Engineer: The target is a gammaproteobacterial protein with a small heat shock protein (SHSP) domain, and this sequence may be just one domain of it: MAIRNPPSWMWAEACEMIDRAERMQRQFFRFGQAVHAQARWEPPVDIVAYGADMQVTVALPGVAPEHIDVRTDSGLLLIAALRPPPMQRNMTAVHRLEIPYGRFERRIALPAGHYELMEQAYVNGCLVLRLAIR

The starting design is an antibody Fv: VH: QVQLQQSGPELVKPGVSVKISCKASGYTFTNFSMYWVKQRPGQGLEWIGWIFPLKDRTKYNEKFKGKATLTADTSSSTASMQLSSLTSEDSAVYFCARRDLLYFNYWGQGTSVTVSS VL: DIVLTQSPASLAVSLGQRATISCRASESVPEDIVPDINWYQQKPGQPPKLLIYRASELASGIPARFSGSGSRTDFTLTINPVEADDVATYYCQQEYGTLVTFGSGTKLEIK

Predicted structure:
Amino acid sequence: MAIRNPPSWMWAEACEMIDRAERMQRQFFRFGQAVHAQARWEPPVDIVAYGADMQVTVALPGVAPEHIDVRTDSGLLLIAALRPPPMQRNMTAVHRLEIPYGRFERRIALPAGHYELMEQAYVNGCLVLRLAIR
Amino acid sequence: QVQLQQSGPELVKPGVSVKISCKASGYTFTNFSMYWVKQRPGQGLEWIGWIFPLKDRTKYNEKFKGKATLTADTSSSTASMQLSSLTSEDSAVYFCARRDLLYFNYWGQGTSVTVSS
Amino acid sequence: DIVLTQSPASLAVSLGQRATISCRASESVPEDIVPDINWYQQKPGQPPKLLIYRASELASGIPARFSGSGSRTDFTLTINPVEADDVATYYCQQEYGTLVTFGSGTKLEIK
Repeated sequence: MAIRNPPSWMWAEACEMIDRAERMQRQFFRFGQAVHAQARWEPPVDIVAYGADMQVTVALPGVAPEHIDVRTDSGLLLIAALRPPPMQRNMTAVHRLEIPYGRFERRIALPAGHYELMEQAYVNGCLVLRLAIR
Repeated sequence: QVQLQQSGPELVKPGVSVKISCKASGYTFTNFSMYWVKQRPGQGLEWIGWIFPLKDRTKYNEKFKGKATLTADTSSSTASMQLSSLTSEDSAVYFCARRDLLYFNYWGQGTSVTVSS
Repeated sequence: DIVLTQSPASLAVSLGQRATISCRASESVPEDIVPDINWYQQKPGQPPKLLIYRASELASGIPARFSGSGSRTDFTLTINPVEADDVATYYCQQEYGTLVTFGSGTKLEIK
């Protein structure tokens, strides 16, 4: 298994080229599959208590707020997000793609109790949530 | 710049209902809970309830269950409170308020409701 | 339910002197939680204005002559020195989870 041979940037660049070609092929013919087919990321999370409130901050750089889904379920905080590949019609080359894209998923066990989502904002590339105990 | 603009004064008869509106601007309306507060003349502040438009969730002070109904219209960025079966005890100034992530920071100008027999 | 009791109900203070307003919660929040008592100023015909949040943090744009202290069930708002513009009613407020409670209020007047 040659995990580091090739560098990750080379695989990302190859995947982008393949994805571009596949979009064109939908009208005419198909190319090969993307090497980076299941980019499922666990975003970093900070959890801080302020009195009876819990502030949860999730790093989701470059994610449009409308592509973020937050739910509470049976003592879990569920976070799902999608950042489409940063492909554009007039892009001529990729020199580096290191900011994660694709699907983001995080499941967070909440301390004992029932929580209500009271605020949900996207600030400085982070999802910021306020949860209040019921 | 965050602003909460409330509807104008209401002079109403006992037994009817009134609806007070609070139009939000300068922020994403659905992302923050909206709080409602009652203040009778010469009296203190009394929390009525809150609504979180993004999830269409509400919570009421037990004293106001059956009296107040909170709604939100996301297309117009407007929170509303309906007060039913009005009595003289409902004569007050009513405020909408929004907090920042940690504390209340924005208040509407208040809506005076006067119930006269 | 948490009840917030303020004392005194009214207070007259000379210009330049110190005013002290107390707020007592009927019960403490559980589990060593940092208190989230807030203090508001309200002048007649105006909505409340935030002065202090989380017991001791000064809100943006509020003069440093306002300060808050306290913990658990006992909290204090201090105004030093008192100026003419400080004539108002002051409220403490607590949020515990989804519940909101306001104090009974303290009216400040200039002697």

Where does it sit on the target?

Analyst: Mostly on strands, around the target's Tyr50, Asp53, Glu116 to Ala121 and Val128 to Ile133, with Gly51, Ala52 and Arg134 in loops. I mark the antibody's residues HC for heavy chain and LC for light chain, numbered sequentially along each; unmarked residues belong to the target. Every structure and outcome here is a prediction, with no affinity measurement behind it.

Engineer: With the starting design as the baseline, what does LC Val34→Tyr + LC Arg54→Asp do?

Analyst: The pair is predicted to be tolerated, leaving the baseline as it is. LC Val34, in CDR-L1, only grazes Gly51, while LC Arg54, in CDR-L2, rests against Tyr50. Neither replacement keeps a consistent contact, and elsewhere HC Lys55 gains a salt bridge to Asp69. Either these light-chain contacts matter little or shifts elsewhere offset their loss.

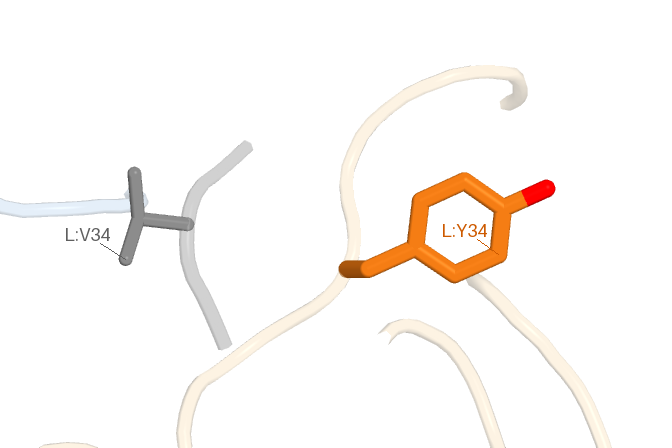
LC Val34→Tyr, with the old binder laid onto the new pose, the old side chain gray and the new one orange; target residues are blue in close-ups, but none is near enough to be drawn here. In every panel, a dashed line is a polar contact in that particular model; only those that persist from model to model count as bonds in the text.

Engineer: How about HC Arg99→Tyr, in CDR-H3?

Analyst: That is expected to hurt badly. The arginine forms a salt bridge with Asp53 and lies against Arg130, despite their like charges. With tyrosine, the antibody has no reliable placement on the target. A rigid, neutral ring presumably cannot replace a flexible side chain with a positive tip.

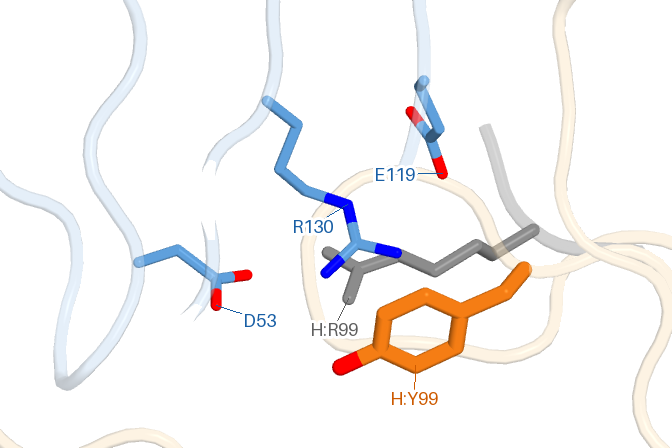
HC Arg99→Tyr laid onto the earlier design's pose, with the target's Asp53, Glu119 and Arg130.

Engineer: And LC Ile33→Val, in CDR-L1?

Analyst: It performs about like the baseline in silico and is not kept. Valine is one carbon smaller but still meets Gly51 and Ala52, so either branched side chain seems adequate for this loop. Elsewhere, HC Asn31 loses a hydrogen bond to the backbone of Gln120, at no evident cost.

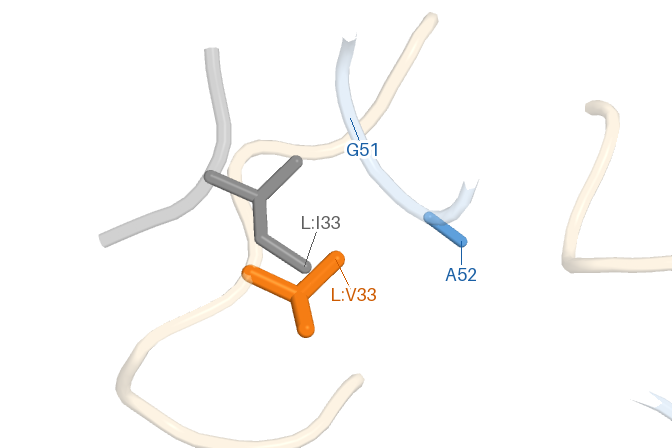
LC Ile33→Val beside the target's Gly51 and Ala52.

Engineer: What happens with HC Tyr35→Phe + HC Trp50→Tyr?

Analyst: This mutant is expected to be a much weaker binder. In the baseline, HC Tyr35 of CDR-H1 hydrogen-bonds to Arg130, and HC Trp50 of CDR-H2 covers Glu116 and Met118. The mutant settles into no dependable arrangement. Both positions stay aromatic, but phenylalanine lacks the hydroxyl and tyrosine offers less surface than tryptophan. Either loss, or both, could be responsible.

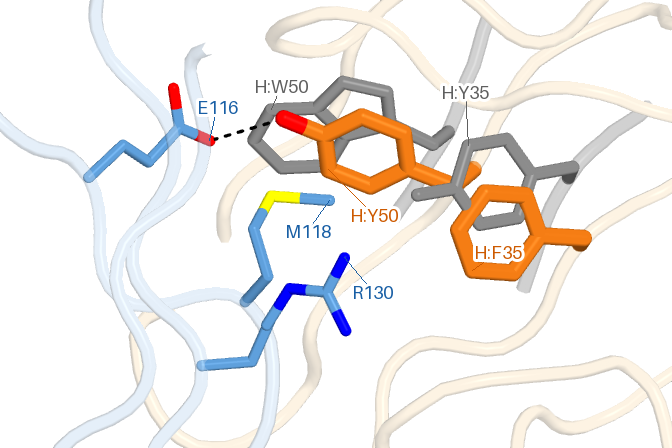
HC Trp50→Tyr + HC Tyr35→Phe, with the target's Glu116, Met118 and Arg130.

Engineer: What about HC Ser33→Thr, in CDR-H1?

Analyst: It outperforms the baseline in silico and replaces it. Serine hydrogen-bonds to the backbone of Met118, through both its side chain and its own backbone. Threonine keeps the side-chain bond and also nestles against Met118, although the backbone-to-backbone bond is not seen in this model. The likely gain is the added methyl group, which supplies nonpolar contact without giving up the hydroxyl.

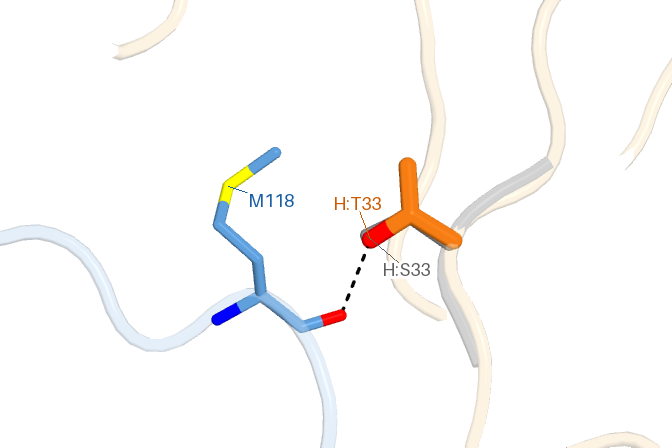
HC Ser33→Thr beside the target's Met118.

Engineer: On that baseline, how does HC Arg99→Gly fare?

Analyst: It is predicted to be severely damaging, and no credible complex emerges. Glycine leaves nothing to pair with Asp53 or lie against Arg130, and it may loosen CDR-H3. Since both a large ring and no side chain fare badly, I infer that the position depends on arginine's reach, its charge or both.

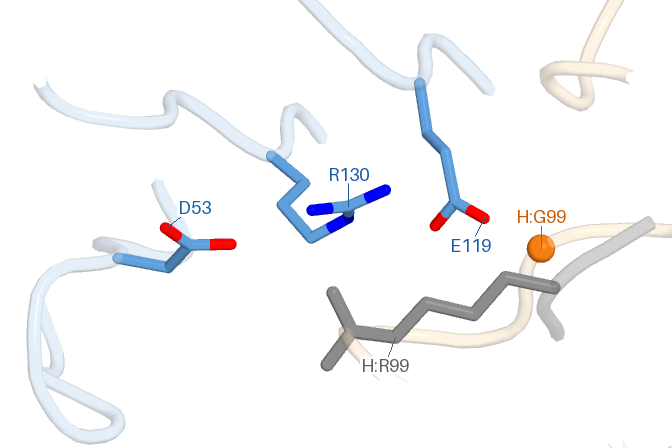
HC Arg99→Gly, with the target's Asp53, Glu119 and Arg130.

Engineer: What comes of HC Phe32→Asp + LC Gly97→Asn?

Analyst: Together they are expected to hurt a great deal. HC Phe32, in CDR-H1, lies against Glu119, while LC Gly97, in CDR-L3, just brushes Ala52, Ala132 and Ile133. The mutant cannot be placed with confidence. Aspartate would remove a ring and put a negative charge beside a glutamate, and asparagine might crowd the glycine's position. The pair does not tell us which matters more.

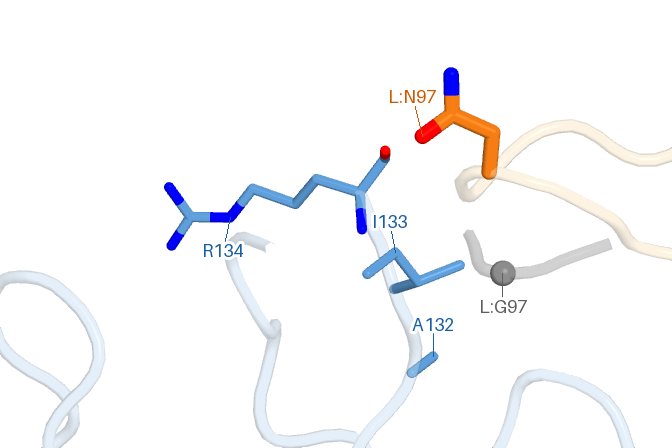
LC Gly97→Asn laid onto the earlier design's pose, with the target's Ala132, Ile133 and Arg134.

Engineer: And HC Leu101→Phe, in CDR-H3?

Analyst: This change is predicted to be advantageous, so it joins HC Thr33 in the baseline. The leucine, which touches Gln55 in the starting model, sits against Glu119 and Val128 by this stage. Phenylalanine keeps those two and extends to Leu129 and Arg130. Its broad, flat ring probably covers this strand surface more fully, including the nonpolar stems of the charged side chains.

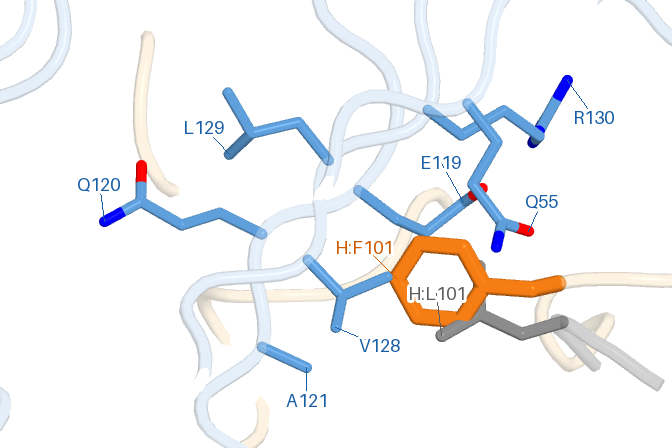
HC Leu101→Phe among the target's Gln55, Glu119, Gln120, Ala121, Val128, Leu129 and Arg130.

Engineer: What does its neighbor do in HC Asp100→Arg?

Analyst: The charge reversal is expected to make no real difference, and the aspartate stays. Both residues only skim Glu119, and the arginine forms no salt bridge with it. HC Phe101 also loses touch with Val128. A complementary charge seems to offer little when it is merely nearby.

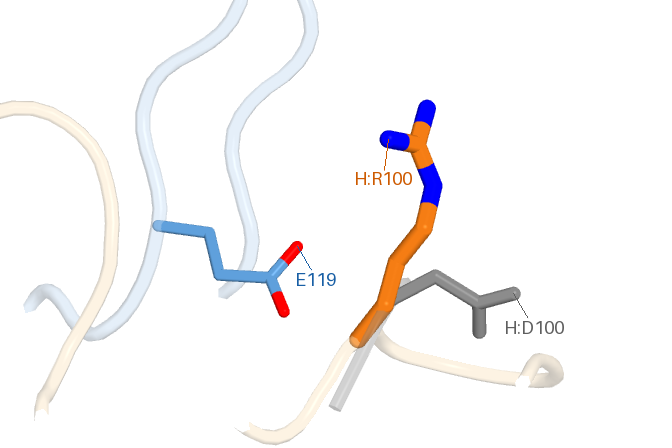
HC Asp100→Arg near the target's Glu119.

Engineer: How does HC Trp50→Val + LC Thr98→Phe turn out?

Analyst: It underperforms by a wide margin in silico, with no trustworthy docked structure. Valine is too small to reproduce the tryptophan's cover of Glu116 and Met118. LC Thr98, in CDR-L3, touches Glu116 and Arg134 and makes a backbone-to-backbone hydrogen bond with Ile133, which a bulky ring could push apart. Both mutants lacking HC Trp50 do very poorly, but each has a second change, so the tryptophan's importance remains an inference.

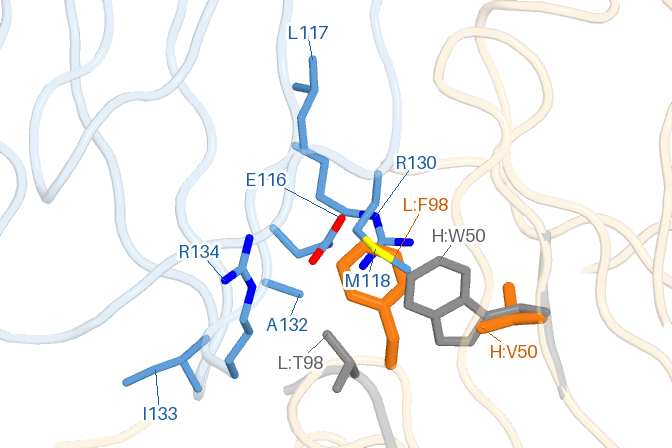
LC Thr98→Phe + HC Trp50→Val laid onto the earlier design's pose, with the target's Glu116 to Met118, Arg130 and Ala132 to Arg134.

Engineer: What about LC Gly97→Tyr alone?

Analyst: The mutant is expected to be a weaker binder than the baseline. Glycine has only glancing contact with Ile133, whereas tyrosine presses against Ile133 and Arg134, so the added contact does not explain the result. Glycine may allow a loop shape that larger residues strain, which would also fit the earlier mutant carrying asparagine here.

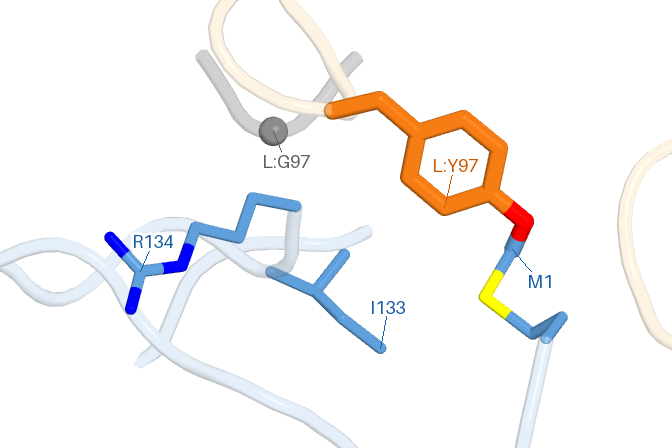
LC Gly97→Tyr, with the old binder laid onto the new pose and the target's Met1, Ile133 and Arg134.

Engineer: And HC Thr33→Tyr?

Analyst: That is predicted to be highly damaging. In the current baseline, threonine fits against Met118 and bonds to its backbone through both side chain and main chain. With tyrosine, the binding arrangement becomes wholly uncertain. Serine and threonine both hold a hydroxyl close to the backbone, while tyrosine carries it far out on a ring. There appears to be room for a methyl group, but not for that ring.

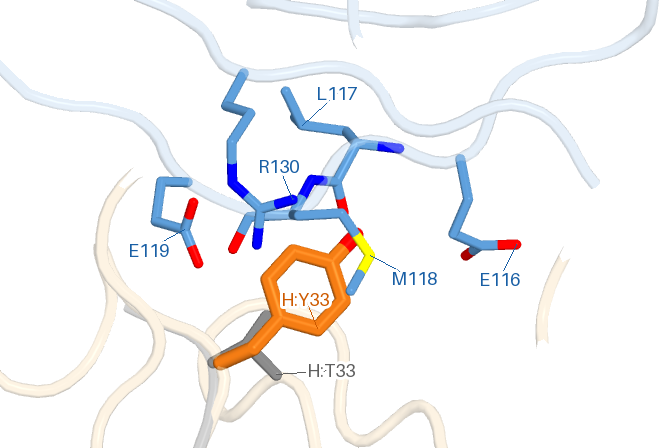
HC Thr33→Tyr laid onto the earlier design's pose, with the target's Glu116 to Glu119 and Arg130.

Engineer: What is the effect of HC Tyr35→Val?

Analyst: It is expected to hurt. The hydrogen bond to Arg130 disappears, and valine finds no lasting contact. The surroundings shift too: HC Arg99 leaves Arg130 for Met118, HC Phe101 trades Val128 for Tyr50, and HC Asn31 reaches Ala121. The tyrosine may therefore help position CDR-H3 as well as hold Arg130. A role for its hydroxyl would fit the earlier phenylalanine mutant too, though valine also removes the ring.

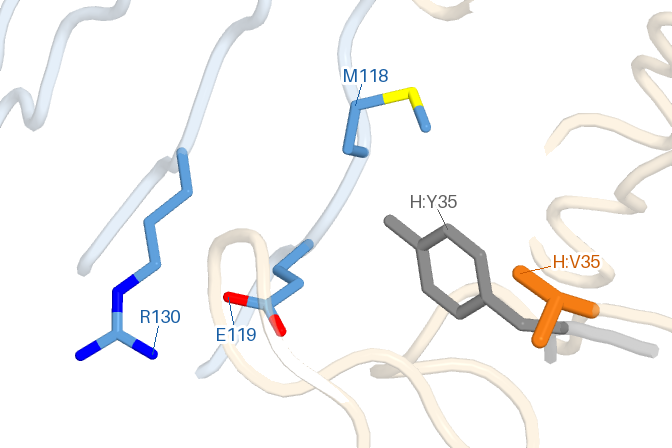
HC Tyr35→Val, with the target's Met118, Glu119 and Arg130.

Engineer: How about HC Phe32→Tyr + HC Leu54→Arg?

Analyst: The pair is expected to help, and both changes enter the baseline. HC Tyr32 lies against Glu119 as the phenylalanine does, and HC Arg54, in CDR-H2, takes over the leucine's contact with Gln120. Unchanged partners leave the gain unexplained. More polar side chains may suit this polar, acidic stretch, but no new hydrogen bond or salt bridge appears, and neither change can be credited alone.

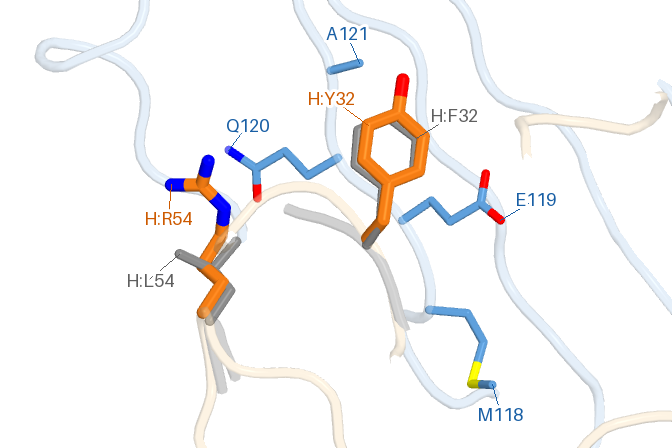
HC Phe32→Tyr + HC Leu54→Arg along the target's Met118, Glu119, Gln120 and Ala121.

Engineer: And HC Leu102→Thr + LC Tyr96→Leu?

Analyst: These are predicted to be tolerated, with no gain, and are not carried forward. HC Leu102, in CDR-H3, leans on Tyr50, a contact that threonine does not sustain. LC Tyr96, in CDR-L3, sits against Ala52, which leucine scarcely reaches. HC Asn31 also drops a hydrogen bond to the backbone of Gln120. Once more, thinner contact around Tyr50 to Ala52 appears to cost little.

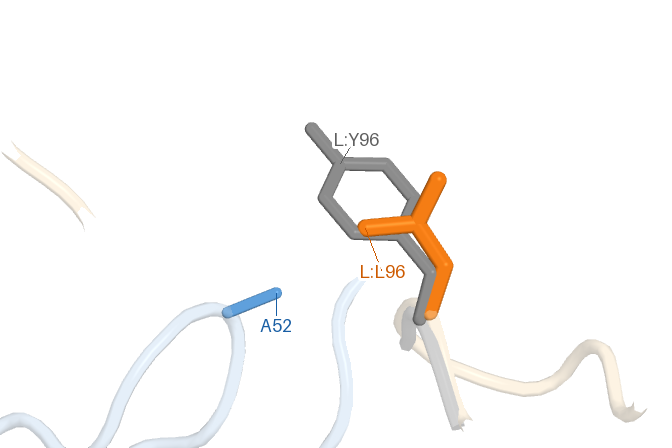
LC Tyr96→Leu near the target's Ala52.

Engineer: Which design comes out best overall?

Analyst: The one carrying HC Phe32→Tyr + HC Ser33→Thr + HC Leu54→Arg + HC Leu101→Phe, with its light chain unchanged. It far outperforms the starting design in silico, though its modelled interface is only moderately certain. Its sequence is: VH: QVQLQQSGPELVKPGVSVKISCKASGYTFTNYTMYWVKQRPGQGLEWIGWIFPRKDRTKYNEKFKGKATLTADTSSSTASMQLSSLTSEDSAVYFCARRDFLYFNYWGQGTSVTVSS VL: DIVLTQSPASLAVSLGQRATISCRASESVPEDIVPDINWYQQKPGQPPKLLIYRASELASGIPARFSGSGSRTDFTLTINPVEADDVATYYCQQEYGTLVTFGSGTKLEIK

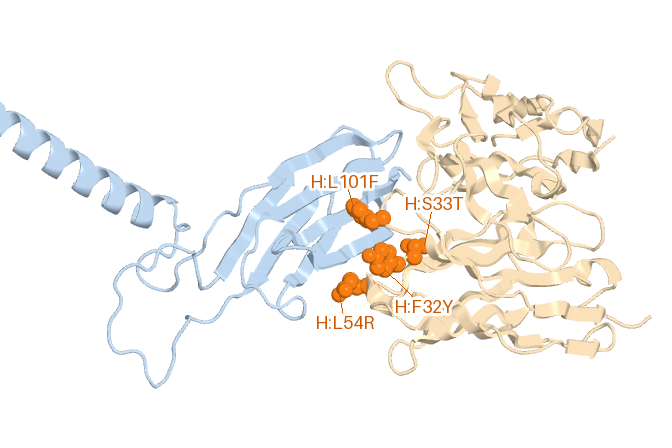
The whole final complex, with the target pale blue, the binder pale orange and the side chains that differ from the start as orange spheres.

Engineer: So what does this target want from a binder?

Analyst: The predictions favor a close heavy-chain fit along Glu116 to Gln120 and across to Arg130. HC Asn31 and HC Thr33 hydrogen-bond to the strand's backbone, and HC position 33 does best with a small hydroxyl-bearing side chain plus a methyl. Aromatic residues surround them: HC Trp50 and HC Phe52 over Met118, HC Tyr35 bonding to Arg130, and HC Phe101 across Glu119 and Val128 to Arg130. HC Tyr32 and HC Arg54 are favored as a pair. Arginine is preferred at HC position 99, although its salt bridge to Asp53 is absent from the final model, so charge pairing may not be the whole reason.

On the light chain, the predictions favor keeping LC Gly97 and, less certainly, LC Thr98 beside Ile133, while contacts with Tyr50 to Ala52 look adaptable. They argue against bulk at HC position 33 or LC position 97, and against giving up HC Tyr35 or HC Arg99. Shrinking HC Trp50 or placing an acid at HC position 32 also looks risky, on the evidence of paired changes only.